Redesigning a minibinder against pantoate--beta-alanine ligase

The target is pantoate--beta-alanine ligase from Ochrophyta: MYTPSHRCYVVPEGFEHLAEGKSRPGHFKGVATIVTKLFGIVQPTKAYFGQKDAMQCVLMRRLVEDLNLPPAIVVCDTVREKDGLAMSSRNAYLSQHERSAAPVVYKSLRAAEQAFCNSETSISAAELRKIVRDVLAREELIHTVEYVSVARKDTMEELEDIVQPNEGAVISLAVRLGKVRLIDNVII

The starting minibinder is: SKLLAADVVPADDVPPDEGSIVFDPDNPGRLLPLNPGGEEYDLAINFDDDIDDPRDVTVTITRLDS

Here is the predicted structure of the unmutated complex.
Amino acid sequence: MYTPSHRCYVVPEGFEHLAEGKSRPGHFKGVATIVTKLFGIVQPTKAYFGQKDAMQCVLMRRLVEDLNLPPAIVVCDTVREKDGLAMSSRNAYLSQHERSAAPVVYKSLRAAEQAFCNSETSISAAELRKIVRDVLAREELIHTVEYVSVARKDTMEELEDIVQPNEGAVISLAVRLGKVRLIDNVII
Amino acid sequence: SKLLAADVVPADDVPPDEGSIVFDPDNPGRLLPLNPGGEEYDLAINFDDDIDDPRDVTVTITRLDS
């Protein structure tokens, strides 16, 4: 898609300091540019994106709104294995032993979701992050937790205090299970 | 509308199997819009999780039967 003389790019701002954007410098510039080029080539009425990449979905909504692009953005639910593991091309690199441990990722997010749903009082973003980290820490094959984010649904900006029941959040993570990087999220 | 899938993968992956990409014959490095006559498409966009450099990718566009 890029010729040697390619010079024009779409450069989103405000993502580089956020969870996935911080972990992957320059990634969302690449996403924004490729998607804009595809919109020019295909001129779709609707464009579909998977919720597994939560920050990408926020970026796509900003892209069409800020640049006055015609396509409607449709976010689809994450496609999952029967055990809850989010489907990804990276899953093919998991050993059989690592693959049997992989459900801990979704389980950690579900534990935080349950705590949010069961709380009669508001629950803090810090407590939700702790629940996710505590579940992940029980799995020895999780070598690195790159981030655990509790963020605003519309911006992916981190929440510092109480998660209001009527506002909710996106709880997202990136981990290394063995050498394989896995991402996932839940919306509460 | 007809549904297309765009698979965005690392540039050293396999070339497109079958798809519709229109090139400008006067400028072979430039892609033309697929739908200059107003035919409606929807587009599912899939980014491979293994992309290290988002500027070093291949895009395959495939028409999905509806």

Every structure and outcome here is a computed prediction, untested by experiment.

The first trial makes p.Leu4Ile + p.Leu43Asn in the binder. Leu4 only grazes target Val42, while Leu43, on the third strand, rests against target Val42 and Pro44 and pairs its backbone with target Lys46 and Tyr48. Applied to the starting design, our incumbent, the pair strongly disfavors predicted binding. No reliable complex emerges, plausibly because a polar amide is a poor substitute for leucine on a nonpolar patch.

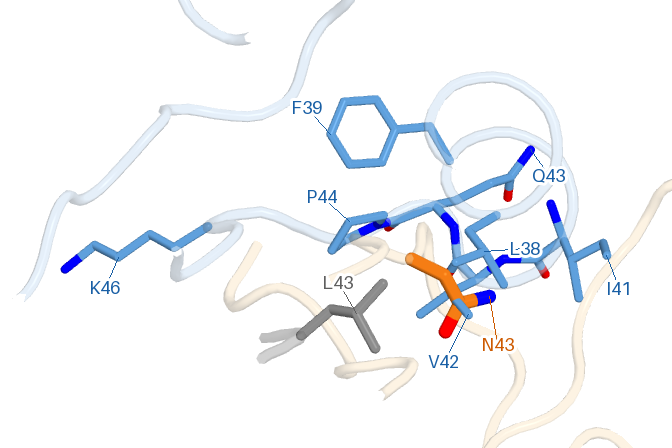
Binder p.Leu43Asn, superposed near target Val42, Pro44 and Lys46, with the old side chain gray, the new one orange and target residues blue. The close-ups each come from a single predicted structure, whose polar contacts are dashed; the text counts only contacts that most of the models share.

Trial two is p.Leu43Met + p.Asp49Asn. Binder Asp49 sits in a loop, forming a salt bridge with target Lys52 and hydrogen bonds with target Ser88 and Arg90, though close to the like charge of target Asp53. In the prediction, the variant looks like a far worse binder than the incumbent, and its placement is uncertain. Losing the salt bridge could be responsible, as could a more flexible side chain against target Val42 and Pro44.

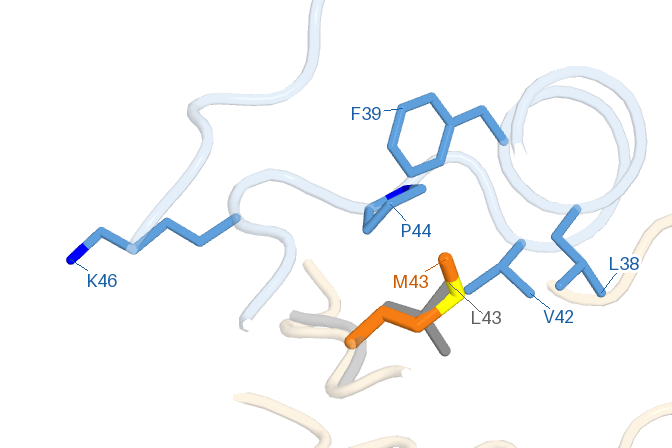
Binder p.Leu43Met beside target Leu38, Val42 and Pro44.

Next comes p.Ile45Asn + p.Val59Ala. Binder Ile45 lies against target Val35, Leu38 and Phe49 and pairs its backbone with target Tyr48; Val59, on the fourth strand, touches target Met1 and Leu38. These substitutions within the binding region are predicted to disfavor binding heavily. No dependable pose is found. Both remove hydrophobic surface around target Leu38, which probably explains the loss.

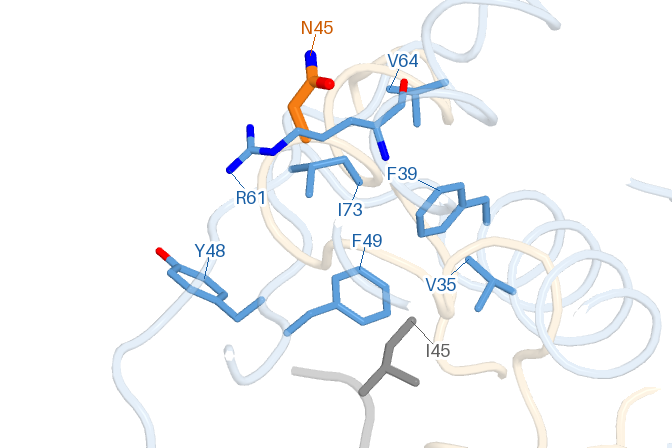
Binder p.Ile45Asn, superposed near target Val35, Tyr48 and Phe49.

Trial four combines p.Val14Asp + p.Pro54Phe, both in binder loops. Val14 has no lasting contact, while Pro54 sits on target His27 and Gly30. As far as predicted binding goes, the pair is beneficial, and it becomes the incumbent. Phe54 keeps the proline's partners and also reaches target Tyr2, Val31 and Ile34. Hydrogen bonds appear between binder Arg55 and target Tyr9, and between the backbone of binder Asp49 and target Arg24. The ring's wider coverage of a nonpolar helix face is an attractive explanation, though Asp14, which makes no steady contact, could contribute indirectly.

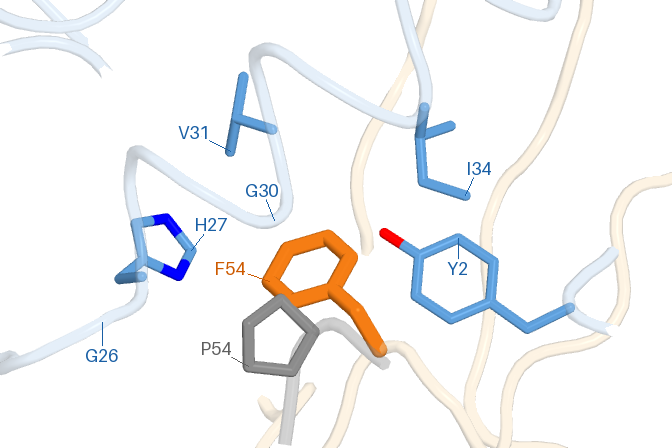
Binder p.Pro54Phe among target Tyr2, His27, Gly30, Val31 and Ile34.

Trial five tests p.Ala6Ser + p.Leu34Phe + p.Leu43Ile. Binder Ala6 touches target Leu38, Leu34 lies along target Ile41 and Val42, and Leu43 covers target Val42 and Pro44. Were the binder to take on all three, the expected result would be a large loss of binding. The variant cannot be placed with confidence. Added polarity, extra bulk and altered branching might each disturb this hydrophobic surface.

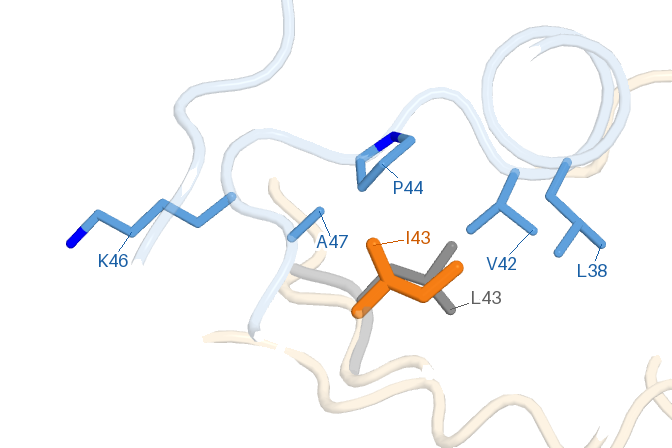
Binder p.Leu43Ile beside target Leu38, Val42 and Pro44.

In trial six, p.Leu3Gly + p.Tyr41Met, the binder's original leucine leans on target Tyr48 and its tyrosine pairs with target Thr45 through the backbone. Applied to the incumbent, the combination is computed to be about binding-neutral, and it is not kept. Gly3 loses its contact, while Met41 retains the pairing, extends it to target Lys46 and meets target Val42 and Pro44. Binder Asp42 meanwhile lets go of target Lys46. Gains and losses may simply cancel.

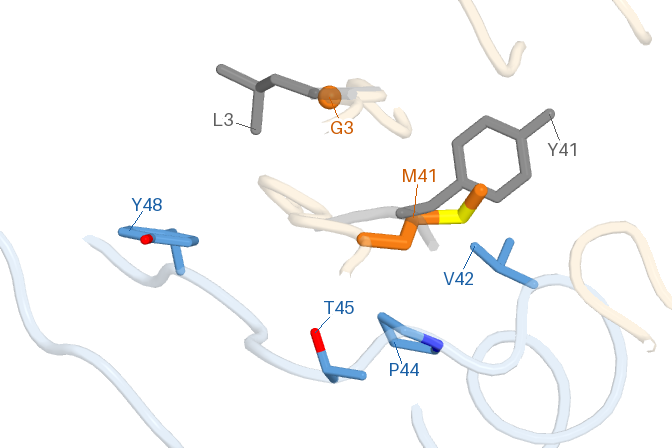
Binder p.Leu3Gly + p.Tyr41Met with target Val42, Pro44, Thr45 and Tyr48.

Trial seven is p.Phe47Tyr + p.Asp50Lys. Binder Phe47 nestles among target Val31, Ile34, Val35 and Gln56, and Asp50 forms a salt bridge with target Arg90. As modelled, this variant looks like a much worse binder than the incumbent. Tyr47 hydrogen-bonds to target Gln56 but leaves Ile34 and Val35, and binder Ile45 loses its backbone bond to target Tyr48. Lys50 lies against target Arg90 and Tyr93 with no salt bridge. Either the hydroxyl's displacement of the ring or a positive charge beside arginine could be costly.

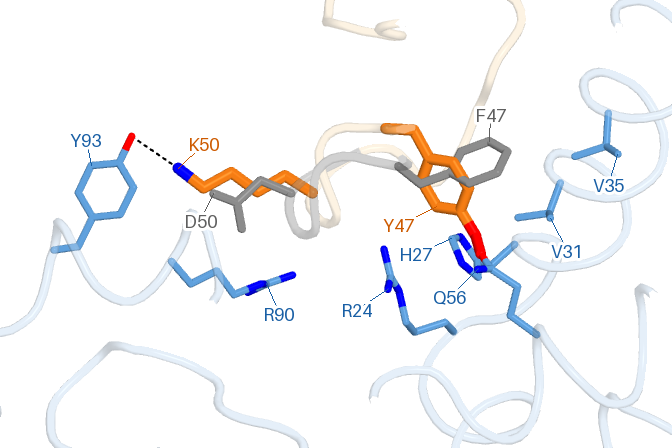
Binder p.Phe47Tyr + p.Asp50Lys with target Val31, Val35, Gln56, Arg90 and Tyr93.

Trial eight, p.Leu43Val + p.Phe54Tyr, alters the binder's leucine on target Val42 and Pro44 and its ring over target Gly30 and Val31. Within the binding region, these changes sharply disfavor predicted binding. There is no trustworthy pose to inspect. Valine may be too short to fill the leucine's place, or the new hydroxyl may sit badly on a largely nonpolar surface.

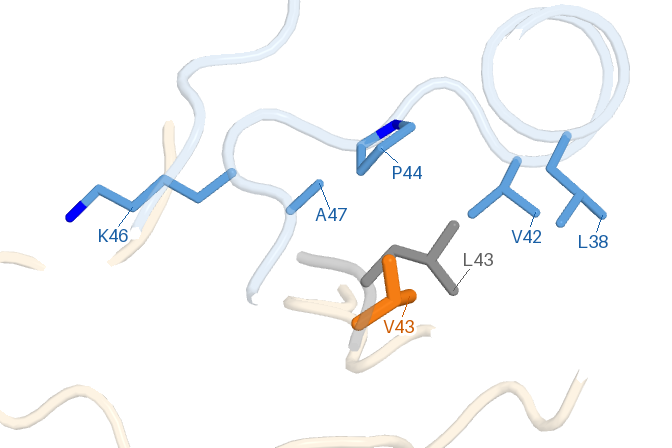
Binder p.Leu43Val beside target Leu38, Val42 and Pro44.

Trial nine introduces p.Leu32Phe + p.Leu43Phe. Binder Leu32 just brushes target Ile41, while Leu43 has its usual seat on target Val42 and Pro44. As far as binding the target goes, the pair is predicted to be detrimental. Phe32 remains peripheral. Phe43 preserves the backbone pairing and also reaches target Leu38, but binder Ala6 comes off that residue and binder Leu3 comes off target Tyr48. The larger ring seems to fit at its neighbors' expense.

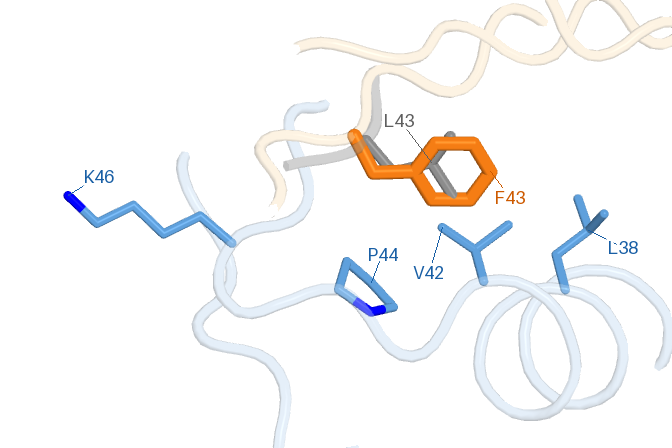
Binder p.Leu43Phe with target Leu38, Val42, Pro44 and Lys46.

Trial ten is p.Leu3Ile + p.Phe54Trp + p.Arg55Gln. Binder Leu3 touches target Tyr48, Phe54 spans target Tyr2 and the helix around Gly30, and Arg55 engages target Tyr2 and Tyr9. Were the binder to adopt these, the predicted result would be a loss of binding. Gln55 keeps the arginine's contacts, but Ile3 disengages, Trp54 no longer meets target Tyr2, and binder Asp48 loses its hydrogen bond to target Ser89. The bigger ring finds no new partner, and the small losses probably add up.

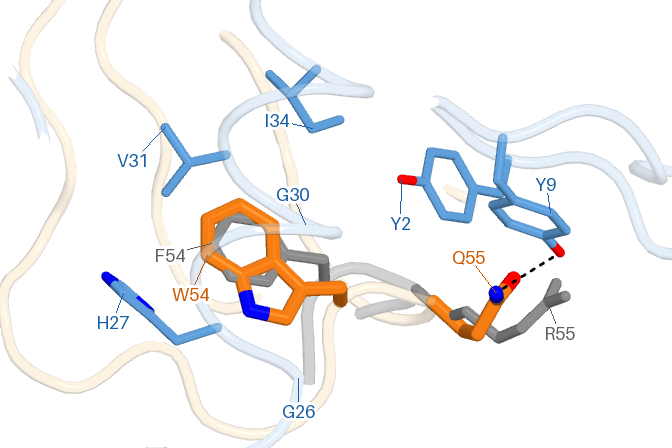
Binder p.Phe54Trp + p.Arg55Gln with target Tyr2, Tyr9, His27 and Ile34.

Trial eleven, p.Pro25Ala + p.Pro36Thr, replaces two binder loop prolines, neither in steady contact with the target. Applied to the incumbent, the pair favors predicted binding and is carried forward. Ala25 only skims target Met1 and Tyr2, and Thr36 makes no lasting contact, so the contacts do not explain the gain. Releasing proline's backbone constraint may let the loops settle more comfortably.

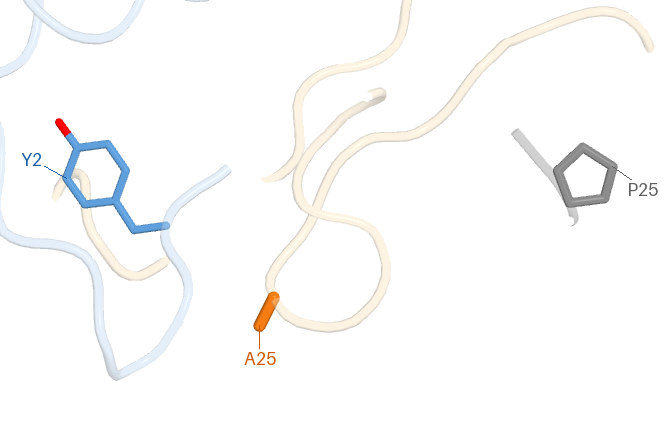
Binder p.Pro25Ala, superposed near target Tyr2.

Trial twelve makes p.Leu43Tyr + p.Ala44Thr on the binder's third strand, where Leu43 rests on target Val42 and Pro44 and Ala44 lightly touches target Tyr48. The modelled variant looks like a far worse binder than the incumbent, with no convincing bound arrangement. A bulky ring with a polar tip, or the branched threonine next to it, may upset the strand pairing.

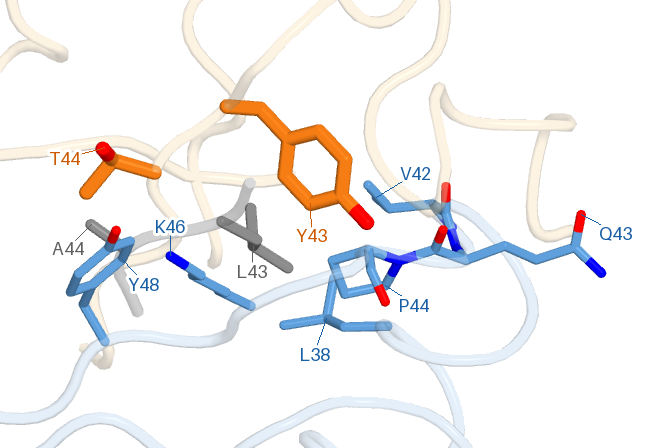
Binder p.Leu43Tyr + p.Ala44Thr, superposed near target Val42, Pro44 and Tyr48.

Trial thirteen is p.Gly19Asp + p.Phe23Leu + p.Leu31Ala. Of these binder residues, only Phe23, on the second strand, steadily touches the target, at Met1 and Ile41. The set, in and around the binding region, has a roughly neutral influence on predicted binding, and the incumbent stays. Leu23 keeps target Met1 but gives up Ile41, which binder Leu32 picks up, and binder Val57 gains a backbone bond to target Met1. The neighbors appear to compensate for the missing ring.

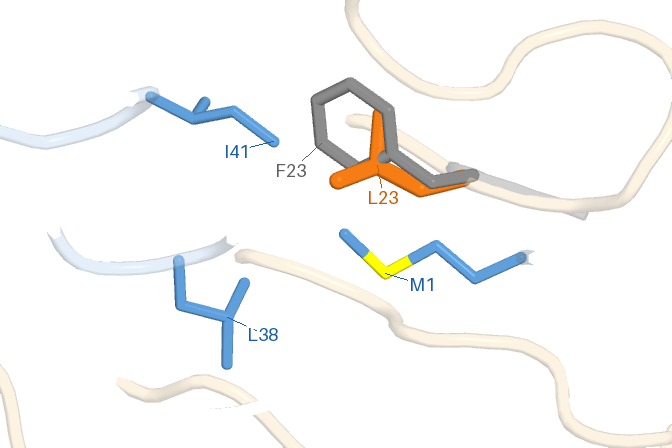
Binder p.Phe23Leu beside target Met1, Leu38 and Ile41.

Trial fourteen pairs p.Asp49Ser + p.Arg55Met. Binder Asp49 ties together target Arg24, Lys52, Ser88 and Arg90, while Arg55 lies on target Tyr2 and hydrogen-bonds to target Tyr9. As far as computed binding goes, the pair is severely detrimental. No well-defined complex results. Serine cannot form the salt bridge, and methionine cannot donate a side-chain hydrogen bond, so lost polar interactions are the likely cause.

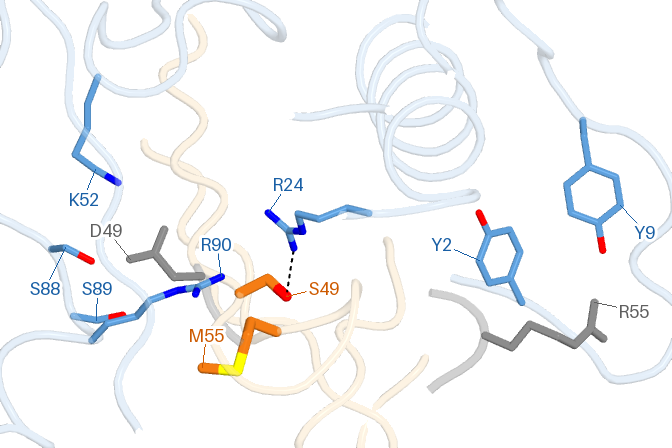
Binder p.Asp49Ser + p.Arg55Met with target Tyr2, Tyr9, Lys52, Ser88 and Arg90.

Trial fifteen is p.Ile45Gln + p.Phe54Gln. Binder Ile45 covers target Val35, Leu38 and Phe49, and Phe54 covers the patch around target Val31 and Ile34. Were the binder to accept both, a large loss of binding would be expected. Its position on the target becomes uncertain, presumably because two hydrophobic anchors have become amides that are costly to bury.

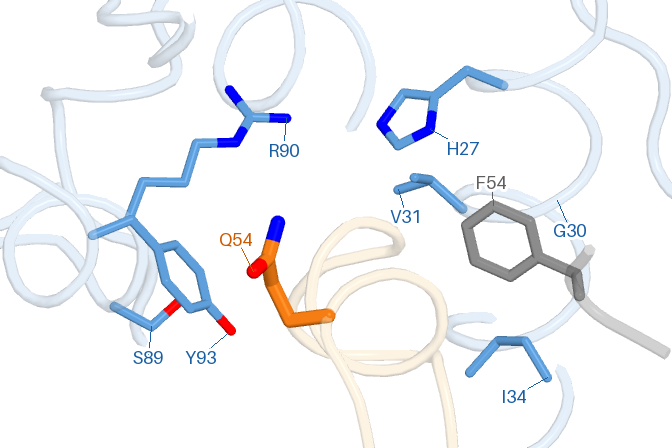
Binder p.Phe54Gln, superposed near target His27, Gly30, Val31 and Ile34.

Trial sixteen tests p.Val9Thr + p.Phe23Leu + p.Leu31Ala. Binder Val9, on the first strand, and Leu31 have no steady contacts, while Phe23 touches target Met1 and Ile41. Applied to the incumbent, the set favors predicted binding and is kept. Leu23 retains only target Met1, Thr9 and Ala31 gain no partners, and binder Ala6 leaves target Leu38, so the contacts offer no explanation. Trial thirteen shared two of these substitutions, which suggests that either adding Thr9 or retaining Gly19 helps indirectly.

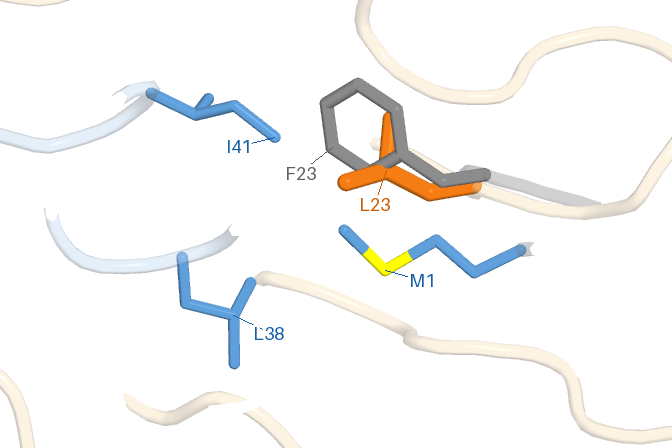
Binder p.Phe23Leu with target Met1, Leu38 and Ile41.

That variant is the best overall and is predicted to bind far better than the start, through a confidently modelled interface. It carries p.Val9Thr + p.Val14Asp + p.Phe23Leu + p.Pro25Ala + p.Leu31Ala + p.Pro36Thr + p.Pro54Phe.

Its sequence is: SKLLAADVTPADDDPPDEGSIVLDADNPGRALPLNTGGEEYDLAINFDDDIDDFRDVTVTITRLDS

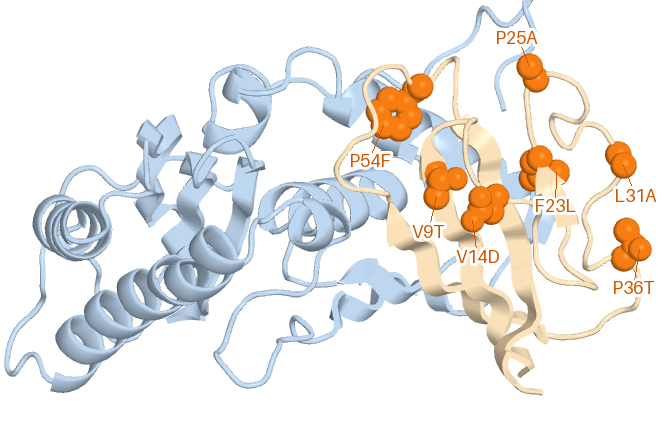
The whole final complex, with the target pale blue, the binder pale orange and side chains that differ from the start as orange spheres.

For this target, the predictions favor a binder strand that pairs with the backbone of target Thr45, Lys46 and Tyr48 and presents closely fitting hydrophobic side chains. In this binder those are leucine at 43 for target Val42 and Pro44, isoleucine at 45 for target Val35, Leu38 and Phe49, and phenylalanine at 47 for target Val31, Ile34 and Val35. Beyond the strand, they favor aspartates at binder 49 and 50, facing target Lys52 and Arg90, and phenylalanine at binder 54 over the helix around target Gly30. Binder positions 23 and 41 seem more forgiving, and replacing the prolines at 25 and 36 together is favored.

Since every trial changes several residues, each single preference is an inference. With that caution, the predictions argue against polar groups at the hydrophobic anchors, against neutralizing or reversing the acidic loop's charge, and against enlarging binder Phe54 to tryptophan. Most consistently, they argue against replacing binder Leu43, where every variant tried fares worse, even those with closely related hydrophobic side chains.